Substitutions in a minibinder against the toluene tolerance protein of Hoylesella

The target is the toluene tolerance protein from Hoylesella, possibly a single domain of it: MKKVILLALAFTATLCANAQRLIDGSLKNLTQIKAIQVVFEYKNAVVQGLPYAEFMEKEQREFSNRNYKDFKDEWNRSLAPELLYRFIEGYNKIANRKNLPVFTSKKADYKLTVDYSRLDRNGKASAEYTFTDKGGHKIAVVQWDSPKGGTFGTFKNLIGDAGEKNGKDFAKFLSAKKVKRESNDDVFNRE

The starting minibinder is: SILREYLDLARQPDFDREQAELAYDVLRSEGYRDLVREFGRAYKAGEDPVELMREYLRRAVARQ

In silico complex, binder last:
Amino acid sequence: MKKVILLALAFTATLCANAQRLIDGSLKNLTQIKAIQVVFEYKNAVVQGLPYAEFMEKEQREFSNRNYKDFKDEWNRSLAPELLYRFIEGYNKIANRKNLPVFTSKKADYKLTVDYSRLDRNGKASAEYTFTDKGGHKIAVVQWDSPKGGTFGTFKNLIGDAGEKNGKDFAKFLSAKKVKRESNDDVFNRE
Amino acid sequence: SILREYLDLARQPDFDREQAELAYDVLRSEGYRDLVREFGRAYKAGEDPVELMREYLRRAVARQ
């Protein structure tokens, strides 16, 4: 009885602690940065309910059974880029008007690494977002959950739509943190 | 048109879920937002997406 109650409380606290939040470092200095390279990592992810390596193996078997090209090519040249580029596009649409750094897939001195722990078929996702400087030193770490892209469609289109929505949401989050950080003394009266 | 090509596929007995997903994405990209919305509601209500797509492709092509 007591051990079951403790486990339930621990699970509940863990679930609450995984909400959208800054978990290390500071977002204070992002407004001083012009461009940030975005990199997505999947090695630790559960994709469509499978560990990444098993997901890749499953999809490859299905591709081979249909005489399609190598699934690794489809993933690297189409599916994963769709999620990344739609995220960058969605973010930059909002960031344009907000004195935020531009996100890019190209090399830049500053980097955002998005380490996925979950990517559902509908595009709903969870990831740890780590900002680093040119030397690879952590600037900030954010735990972040992404919305789904929709209810029906191809995997590519669903993750693309999710990426765009998430990019917009993340830009709004950074904009709110920038405003709060820059006017700490004035924030008390915000309506 | 691309929609007529998908309608021709939908008239075949082997039209499947994957083809319906591709057709859905085409309907969306072609701007048939009302049909896409109706499809989504019917799908969420439990209707077969393959049969639904046959109907919605007919309706979309009829508007061309």

All structures and effects described here come from computation, and none has been measured in an experiment.

What happens when the starting binder takes proline 13 to aspartate, alanine 20 to valine, tyrosine 43 to glutamate and glutamate 55 to aspartate? Tyr43, in helix 3, packs against the target's loop residue Phe152, which Ala20 only grazes, while Pro13 and Glu55 have no lasting contact. The mutant is predicted to bind far worse, so the starting design remains the incumbent, the best design so far. No reliable bound structure emerges. Putting a charge where an aromatic ring lay against Phe152 is a plausible cause, though the substitutions cannot be judged separately.

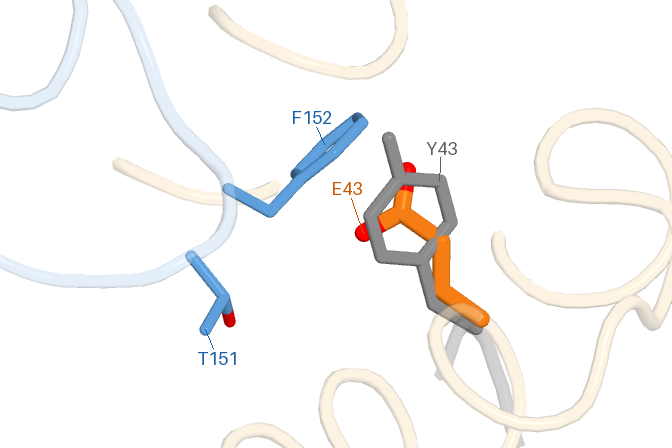
Tyrosine 43 to glutamate, laid onto the earlier pose near target Thr151 and Phe152, with the old side chain gray, the new one orange and target residues blue. Throughout, dashed lines are the polar contacts of just the one model drawn; the text follows the consensus of the predictions, so the two can differ.

How does the binder fare with arginine 17, tyrosine 24 and tyrosine 43 each changed to valine, plus aspartate 25 to leucine? The first three all rest against the target's Phe152, and Tyr24 also meets Gly153. Asp25 hydrogen bonds to the target's Asn157 and Thr154, including the Thr154 backbone. The predicted effect is strongly negative, and the binder cannot be placed with confidence. Valine is probably too short to cover Phe152, and leucine cannot make the aspartate's hydrogen bonds.

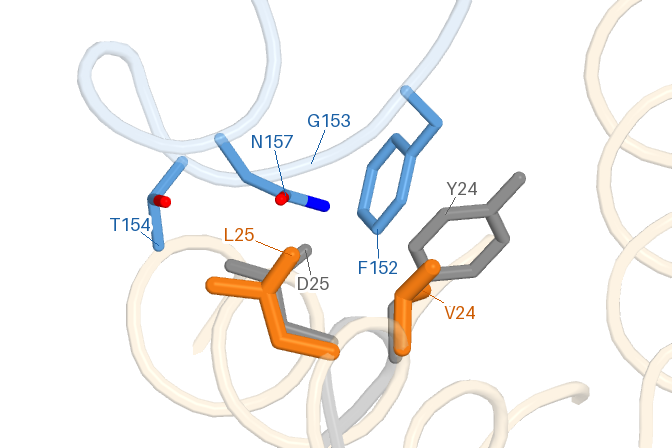
Aspartate 25 to leucine and tyrosine 24 to valine, laid onto the earlier pose beside target Phe152, Gly153, Thr154 and Asn157.

What does arginine 28 to leucine do alone? This arginine, in the binder's helix 2, hydrogen bonds to Asn157 and forms a salt bridge with Asp161, both helical residues of the target. The mutant comes out behind in the prediction and is set aside. Its position on the target is uncertain, but the likely problem is that a nonpolar side chain offers nothing to an amide and a carboxylate.

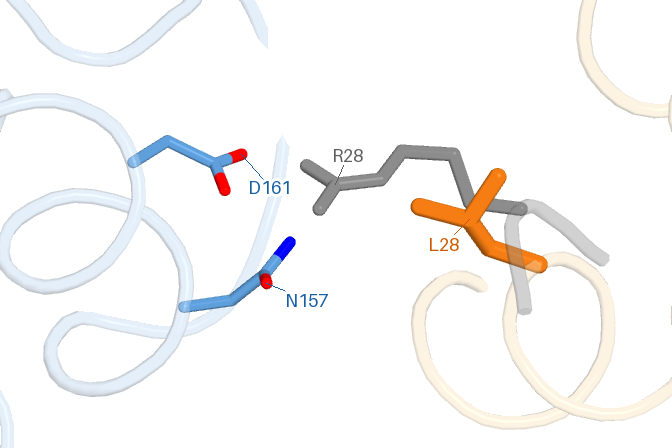
Arginine 28 to leucine, with target Asn157 and Asp161.

And what of arginine 28 to lysine, at the same site facing the target's Asn157 and Asp161? This mutant is predicted to bind better and becomes the incumbent. Lys28 keeps the salt bridge to Asp161 but gives up the hydrogen bond to Asn157. Together with the leucine result, this suggests that positive charge matters more here than that hydrogen bond. The contacts do not explain why lysine outdoes arginine.

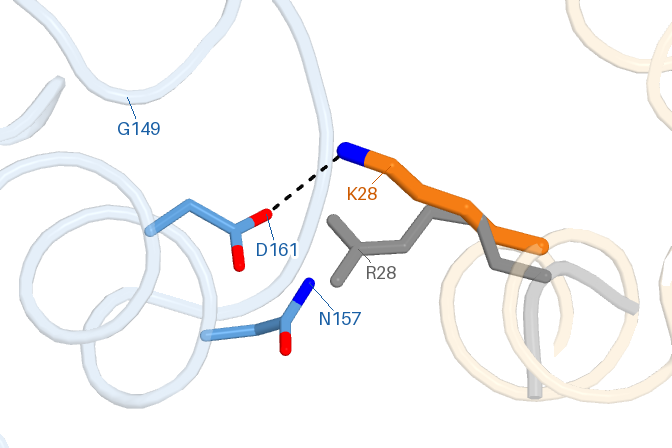
Arginine 28 to lysine, with target Gly149, Asn157 and Asp161.

Does leucine 3 to isoleucine make a difference? Leu3 lies in the binder's helix 1 and has no regular contact with the target. The prediction is essentially unchanged, and the Lys28 design stays the incumbent. Ile3 is also away from the interface, so this swap between similar hydrophobic residues seems to be tolerated. The binder's Ala20 now packs against the target's Phe152, without evident benefit.

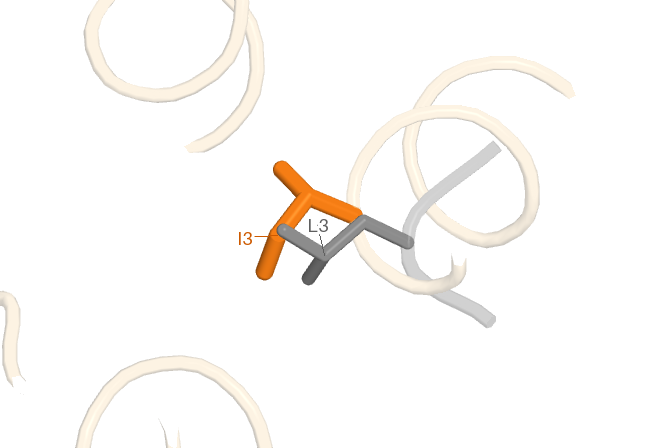
Leucine 3 to isoleucine, with no target residue near enough to be drawn.

What follows from glutamate 21 to isoleucine? Glu21, in helix 2, forms a salt bridge with the target's Arg121 and lies along its loop residues Phe152, Gly153 and Thr154. The substitution is heavily disfavored by the calculation, which finds no convincing complex. As the only change, it marks position 21 as sensitive. Isoleucine probably fails because it leaves Arg121 without its partner and puts a branched side chain against the loop.

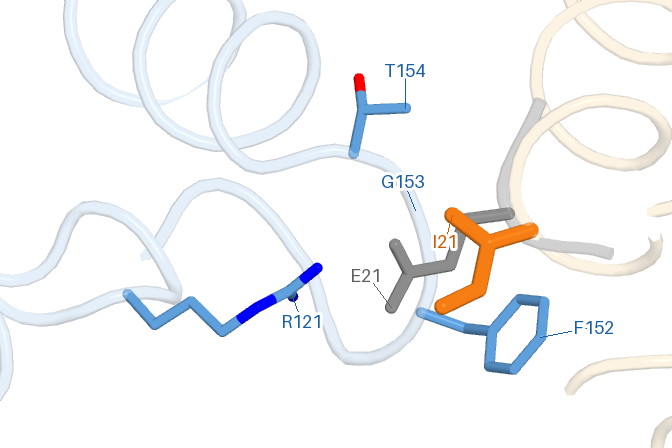
Glutamate 21 to isoleucine, with target Arg121, Phe152, Gly153 and Thr154.

What is the effect of lysine 44 to glutamate? Lys44, in the binder's helix 3, packs against the target's Thr151. The charge reversal is expected to help, and this mutant, carrying Lys28 and Glu44, takes over as the incumbent. Glu44 still packs against Thr151, and the binder's Ala20 settles against Phe152, although that contact brought no gain in the Ile3 mutant. A negative charge may suit the target's nearby Lys148, but no salt bridge appears, so the explanation is tentative.

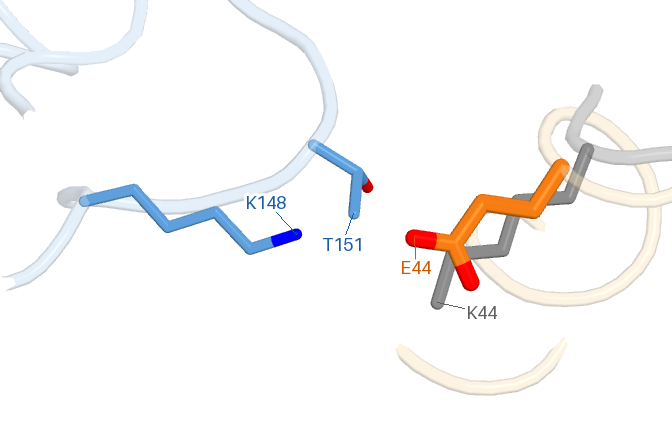
Lysine 44 to glutamate, with target Lys148 and Thr151.

How do leucine 22 to methionine, serine 29 to alanine, glutamate 30 to glutamine and glutamine 64 to glutamate act together? Only Leu22 has a steady contact, packing against the target's Thr154. The mutant comes out about level with the incumbent in the prediction and is not kept. Met22 just brushes Thr154, and the other new residues stay clear of the target. These positions appear to accept mild changes, unless opposing effects cancel.

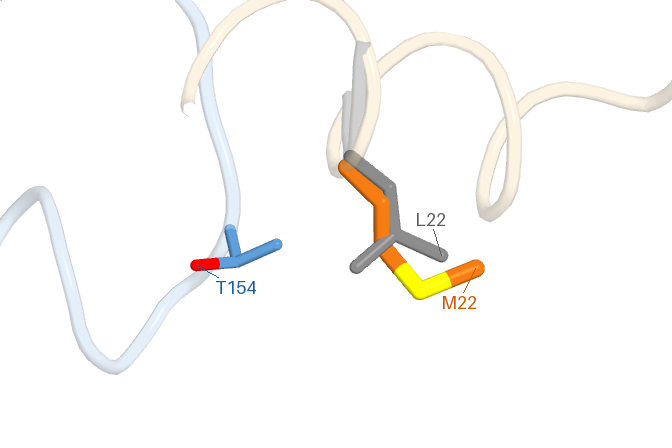
Leucine 22 to methionine, with target Thr154.

What about glutamate 44 to aspartate, which keeps the charge of the binder residue lying against the target's Thr151? The mutant is predicted to bind worse, so Glu44 stays. Aspartate is shorter by a methylene group and hardly reaches Thr151. Since lysine and glutamate both pack there, reach seems to matter at this position, and negative charge alone is not enough.

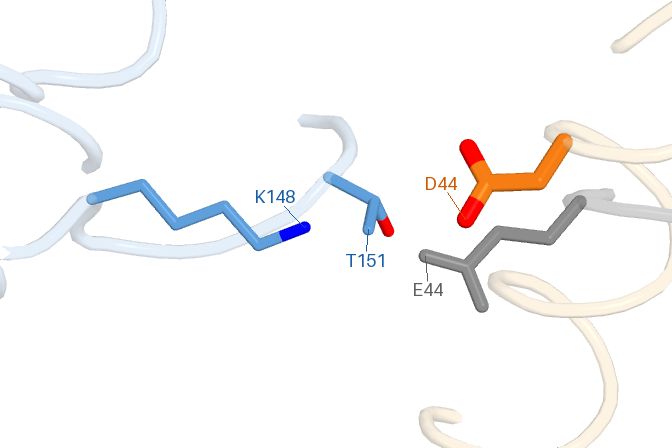
Glutamate 44 to aspartate, with target Lys148 and Thr151.

Where does the binder stand after glutamate 18 to aspartate, glutamate 21 to glutamine, tyrosine 43 to serine and glutamate 44 to aspartate? Glu18 and Glu21 form salt bridges with the target's Arg66 and Arg121, respectively, while Tyr43 packs against Phe152 and Glu44 against Thr151. It falls far behind in the prediction, with no dependable binding geometry. Each substitution shortens a contacting side chain or removes its charge, so the damage may be shared. Only Asp44 has been shown to be unfavorable by itself.

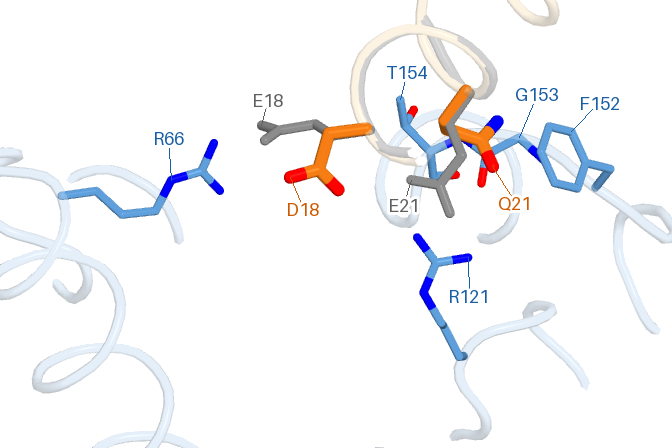
Glutamate 21 to glutamine and glutamate 18 to aspartate, laid onto the earlier pose near target Arg66, Arg121 and Phe152 to Thr154.

What comes of tyrosine 24 to arginine, aspartate 25 to leucine, phenylalanine 39 to asparagine and proline 49 to phenylalanine? The binder's Tyr24, Phe39 and Pro49, from helices 2, 3 and 4, all meet the target's Phe152, and Asp25 hydrogen bonds to Thr154 and Asn157. This set is expected to hurt badly, and the model settles on no trustworthy arrangement. A likely reading is that the pocket for Phe152 becomes more polar and changes shape, while the neighboring hydrogen bonds are lost as well.

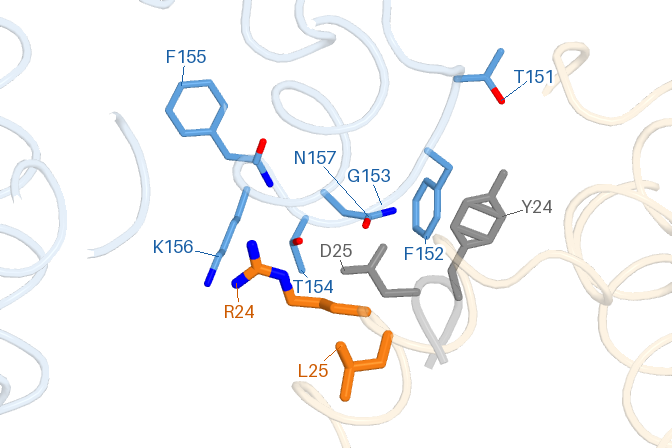
Aspartate 25 to leucine and tyrosine 24 to arginine, laid onto the earlier pose along target Thr151 to Asn157.

How does a mutant with lysine 28 to arginine, glutamate 44 to aspartate, glutamate 47 to aspartate and leucine 52 to valine compare? Lys28 pairs with the target's Asp161 and Glu44 rests on Thr151, while the other two make no persistent contact. The calculation disfavors it by a wide margin and leaves its placement unresolved. Arg28 and Asp44 each trail the incumbent's residue in single comparisons, and Val52 might loosen the binder's own packing. Chemically conservative substitutions can evidently be costly in combination.

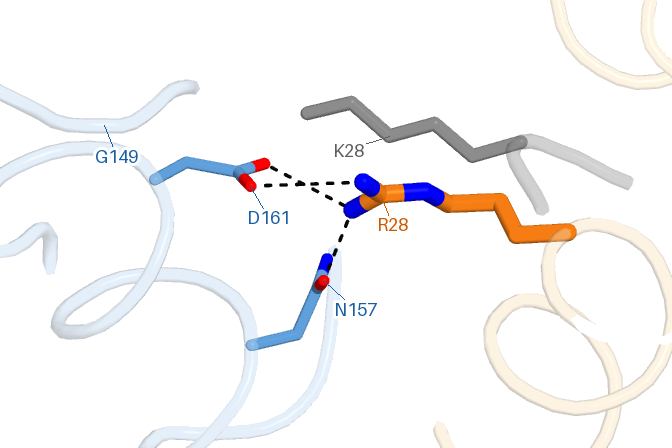
Lysine 28 to arginine, with target Gly149, Asn157 and Asp161.

What results from leucine 22 to methionine, glycine 40 to valine, arginine 41 to alanine and glutamate 44 to lysine? Leu22 packs against the target's Thr154 and Glu44 against Thr151, which Gly40 scarcely touches. Arg41 has no stable contact. The mutant comes out ahead in the prediction and becomes the incumbent, keeping all four substitutions along with Lys28.

Met22 packs against Thr154, Val40 and Lys44 both pack against Thr151, and Ala41 stays off the target. The binder's Ala20 loses its contact with Phe152. Valine adds nonpolar surface where glycine had no side chain, a plausible source of the gain, especially as Lys44 earlier trailed glutamate and Met22 appeared in a neutral mutant. Val40 is not tested alone, however, so the credit belongs to the set.

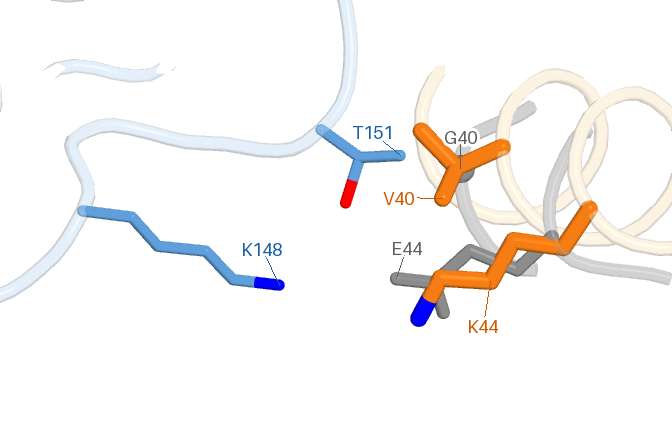
Glutamate 44 to lysine and glycine 40 to valine, with target Lys148 and Thr151.

What do glutamate 21 to glutamine, methionine 22 to leucine, aspartate 25 to alanine and tyrosine 43 to phenylalanine do? Glu21 pairs with the target's Arg121, Met22 lies on Thr154, Asp25 hydrogen bonds to Thr154 and Asn157, and Tyr43 now packs against Thr151 as well as Phe152. The predicted effect is large and negative, with no credible docked structure. Leu22 served in earlier incumbents and phenylalanine keeps the aromatic ring, so suspicion falls mainly on the loss of the carboxylates at 21 and 25.

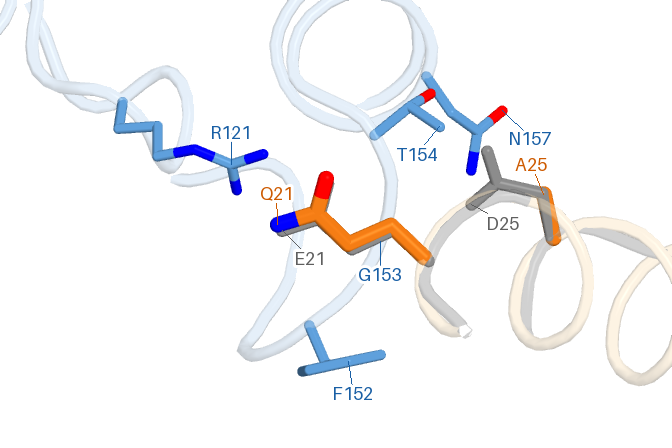
Glutamate 21 to glutamine and aspartate 25 to alanine, laid onto the earlier pose near target Arg121, Phe152 to Thr154 and Asn157.

How does the prediction respond to glutamate 21 to threonine, aspartate 25 to tyrosine, lysine 28 to arginine and tyrosine 43 to phenylalanine? On the target, the old residues engage Arg121, the Thr154 and Asn157 pair, Asp161, and the Thr151 and Phe152 pair, respectively. The mutant is predicted to bind much worse, and how it would sit is unclear. Threonine cannot form the salt bridge, and tyrosine is probably too bulky for the place where aspartate meets the target's backbone, though neither effect is isolated.

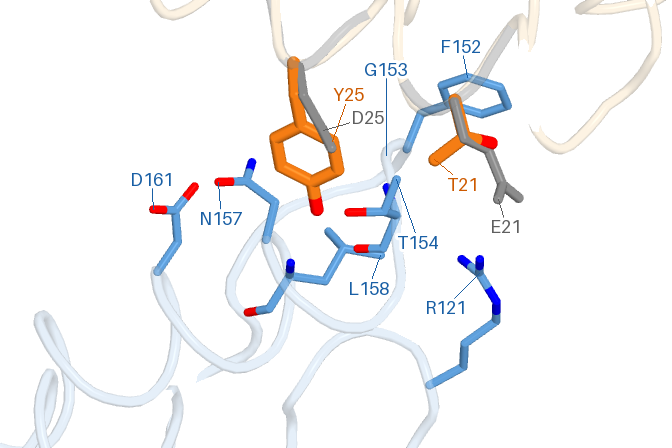
Aspartate 25 to tyrosine and glutamate 21 to threonine, laid onto the earlier pose with target residues including Arg121, Phe152, Thr154 and Asn157.

What happens with methionine 22 to arginine, valine 26 to alanine, lysine 28 to arginine and valine 40 to proline? Met22 packs against the target's Thr154, Lys28 pairs with Asp161, Val40 packs against Thr151, and Val26 has no steady contact. The mutant lands well behind the incumbent in the prediction. Arg28 hydrogen bonds to Asn157 and keeps the salt bridge, but Arg22 only skims the target's Tyr68 and Thr154, Pro40 only skims Thr151, and Ala26 remains out of contact. The binder's Tyr24 also loses its packing on Gly153. The extra hydrogen bond apparently cannot offset looser packing, and proline may also distort helix 3.

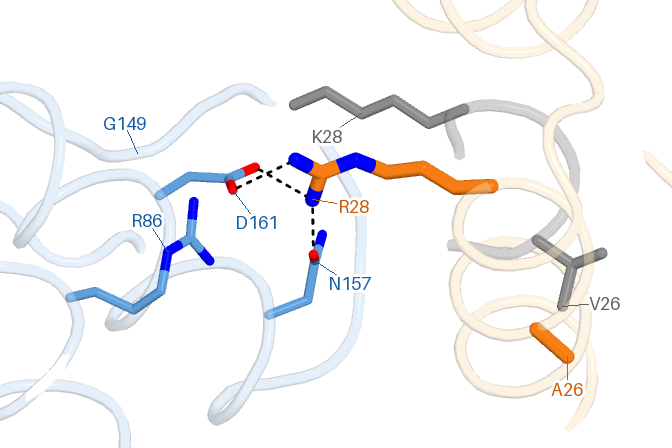
Lysine 28 to arginine and valine 26 to alanine, with target Arg86, Gly149, Asn157 and Asp161.

What does aspartate 14 to glycine do? Asp14 sits in the binder's loop before helix 2 and makes no lasting contact with the target. The substitution is expected to hurt greatly, and the complex is no longer modelled with confidence. Interface contacts do not account for this. Glycine may make the loop too flexible, or remove an interaction that holds helix 2 in place.

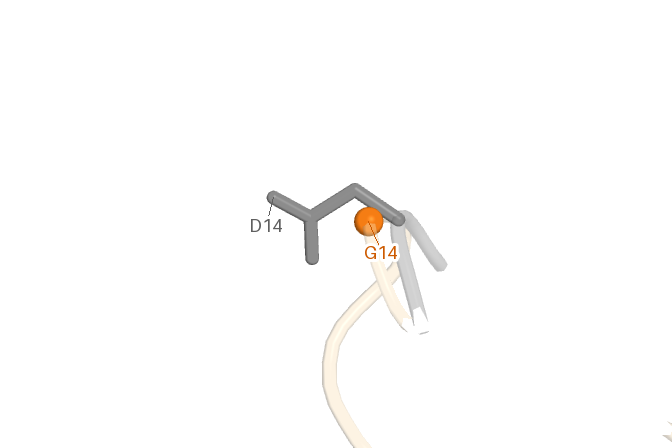
Aspartate 14 to glycine, laid onto the earlier pose, with no target residue near enough to be drawn.

The best design overall differs from the start by leucine 22 to methionine, arginine 28 to lysine, glycine 40 to valine and arginine 41 to alanine, with position 44 back at its original lysine. It is predicted to bind far better than the starting design, and its interface is modelled with confidence.

Its sequence is: SILREYLDLARQPDFDREQAEMAYDVLKSEGYRDLVREFVAAYKAGEDPVELMREYLRRAVARQ

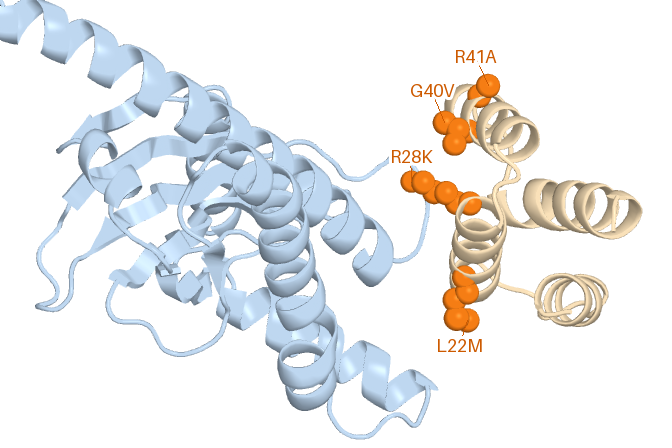
The whole final complex, with the target pale blue, the binder pale orange and the side chains that differ from the start as orange spheres.

The predictions favor a binder that wraps the target's loop from Thr151 to Thr154. Phe152 is held by the binder's aromatic Tyr24, Phe39 and Tyr43, together with Pro49 and the long side chains of Arg17 and Glu21. Thr151 is covered by Val40, Tyr43 and a long residue at 44, either glutamate or lysine, while leucine or methionine at 22 lies against Thr154. Around this packing, the favored polar residues are Glu18 for the target's Arg66, Glu21 for Arg121, Asp25 for Thr154 and Asn157, and lysine rather than arginine at 28 for Asp161.

Single substitutions argue against isoleucine at binder position 21, leucine at 28, aspartate at 44 and glycine at 14, even though that loop residue lies outside the interface. The case against replacing Asp25, shrinking or charging the aromatic residues around Phe152, or putting arginine at 22 or proline at 40 is less direct, because it rests on mutants with several substitutions at once.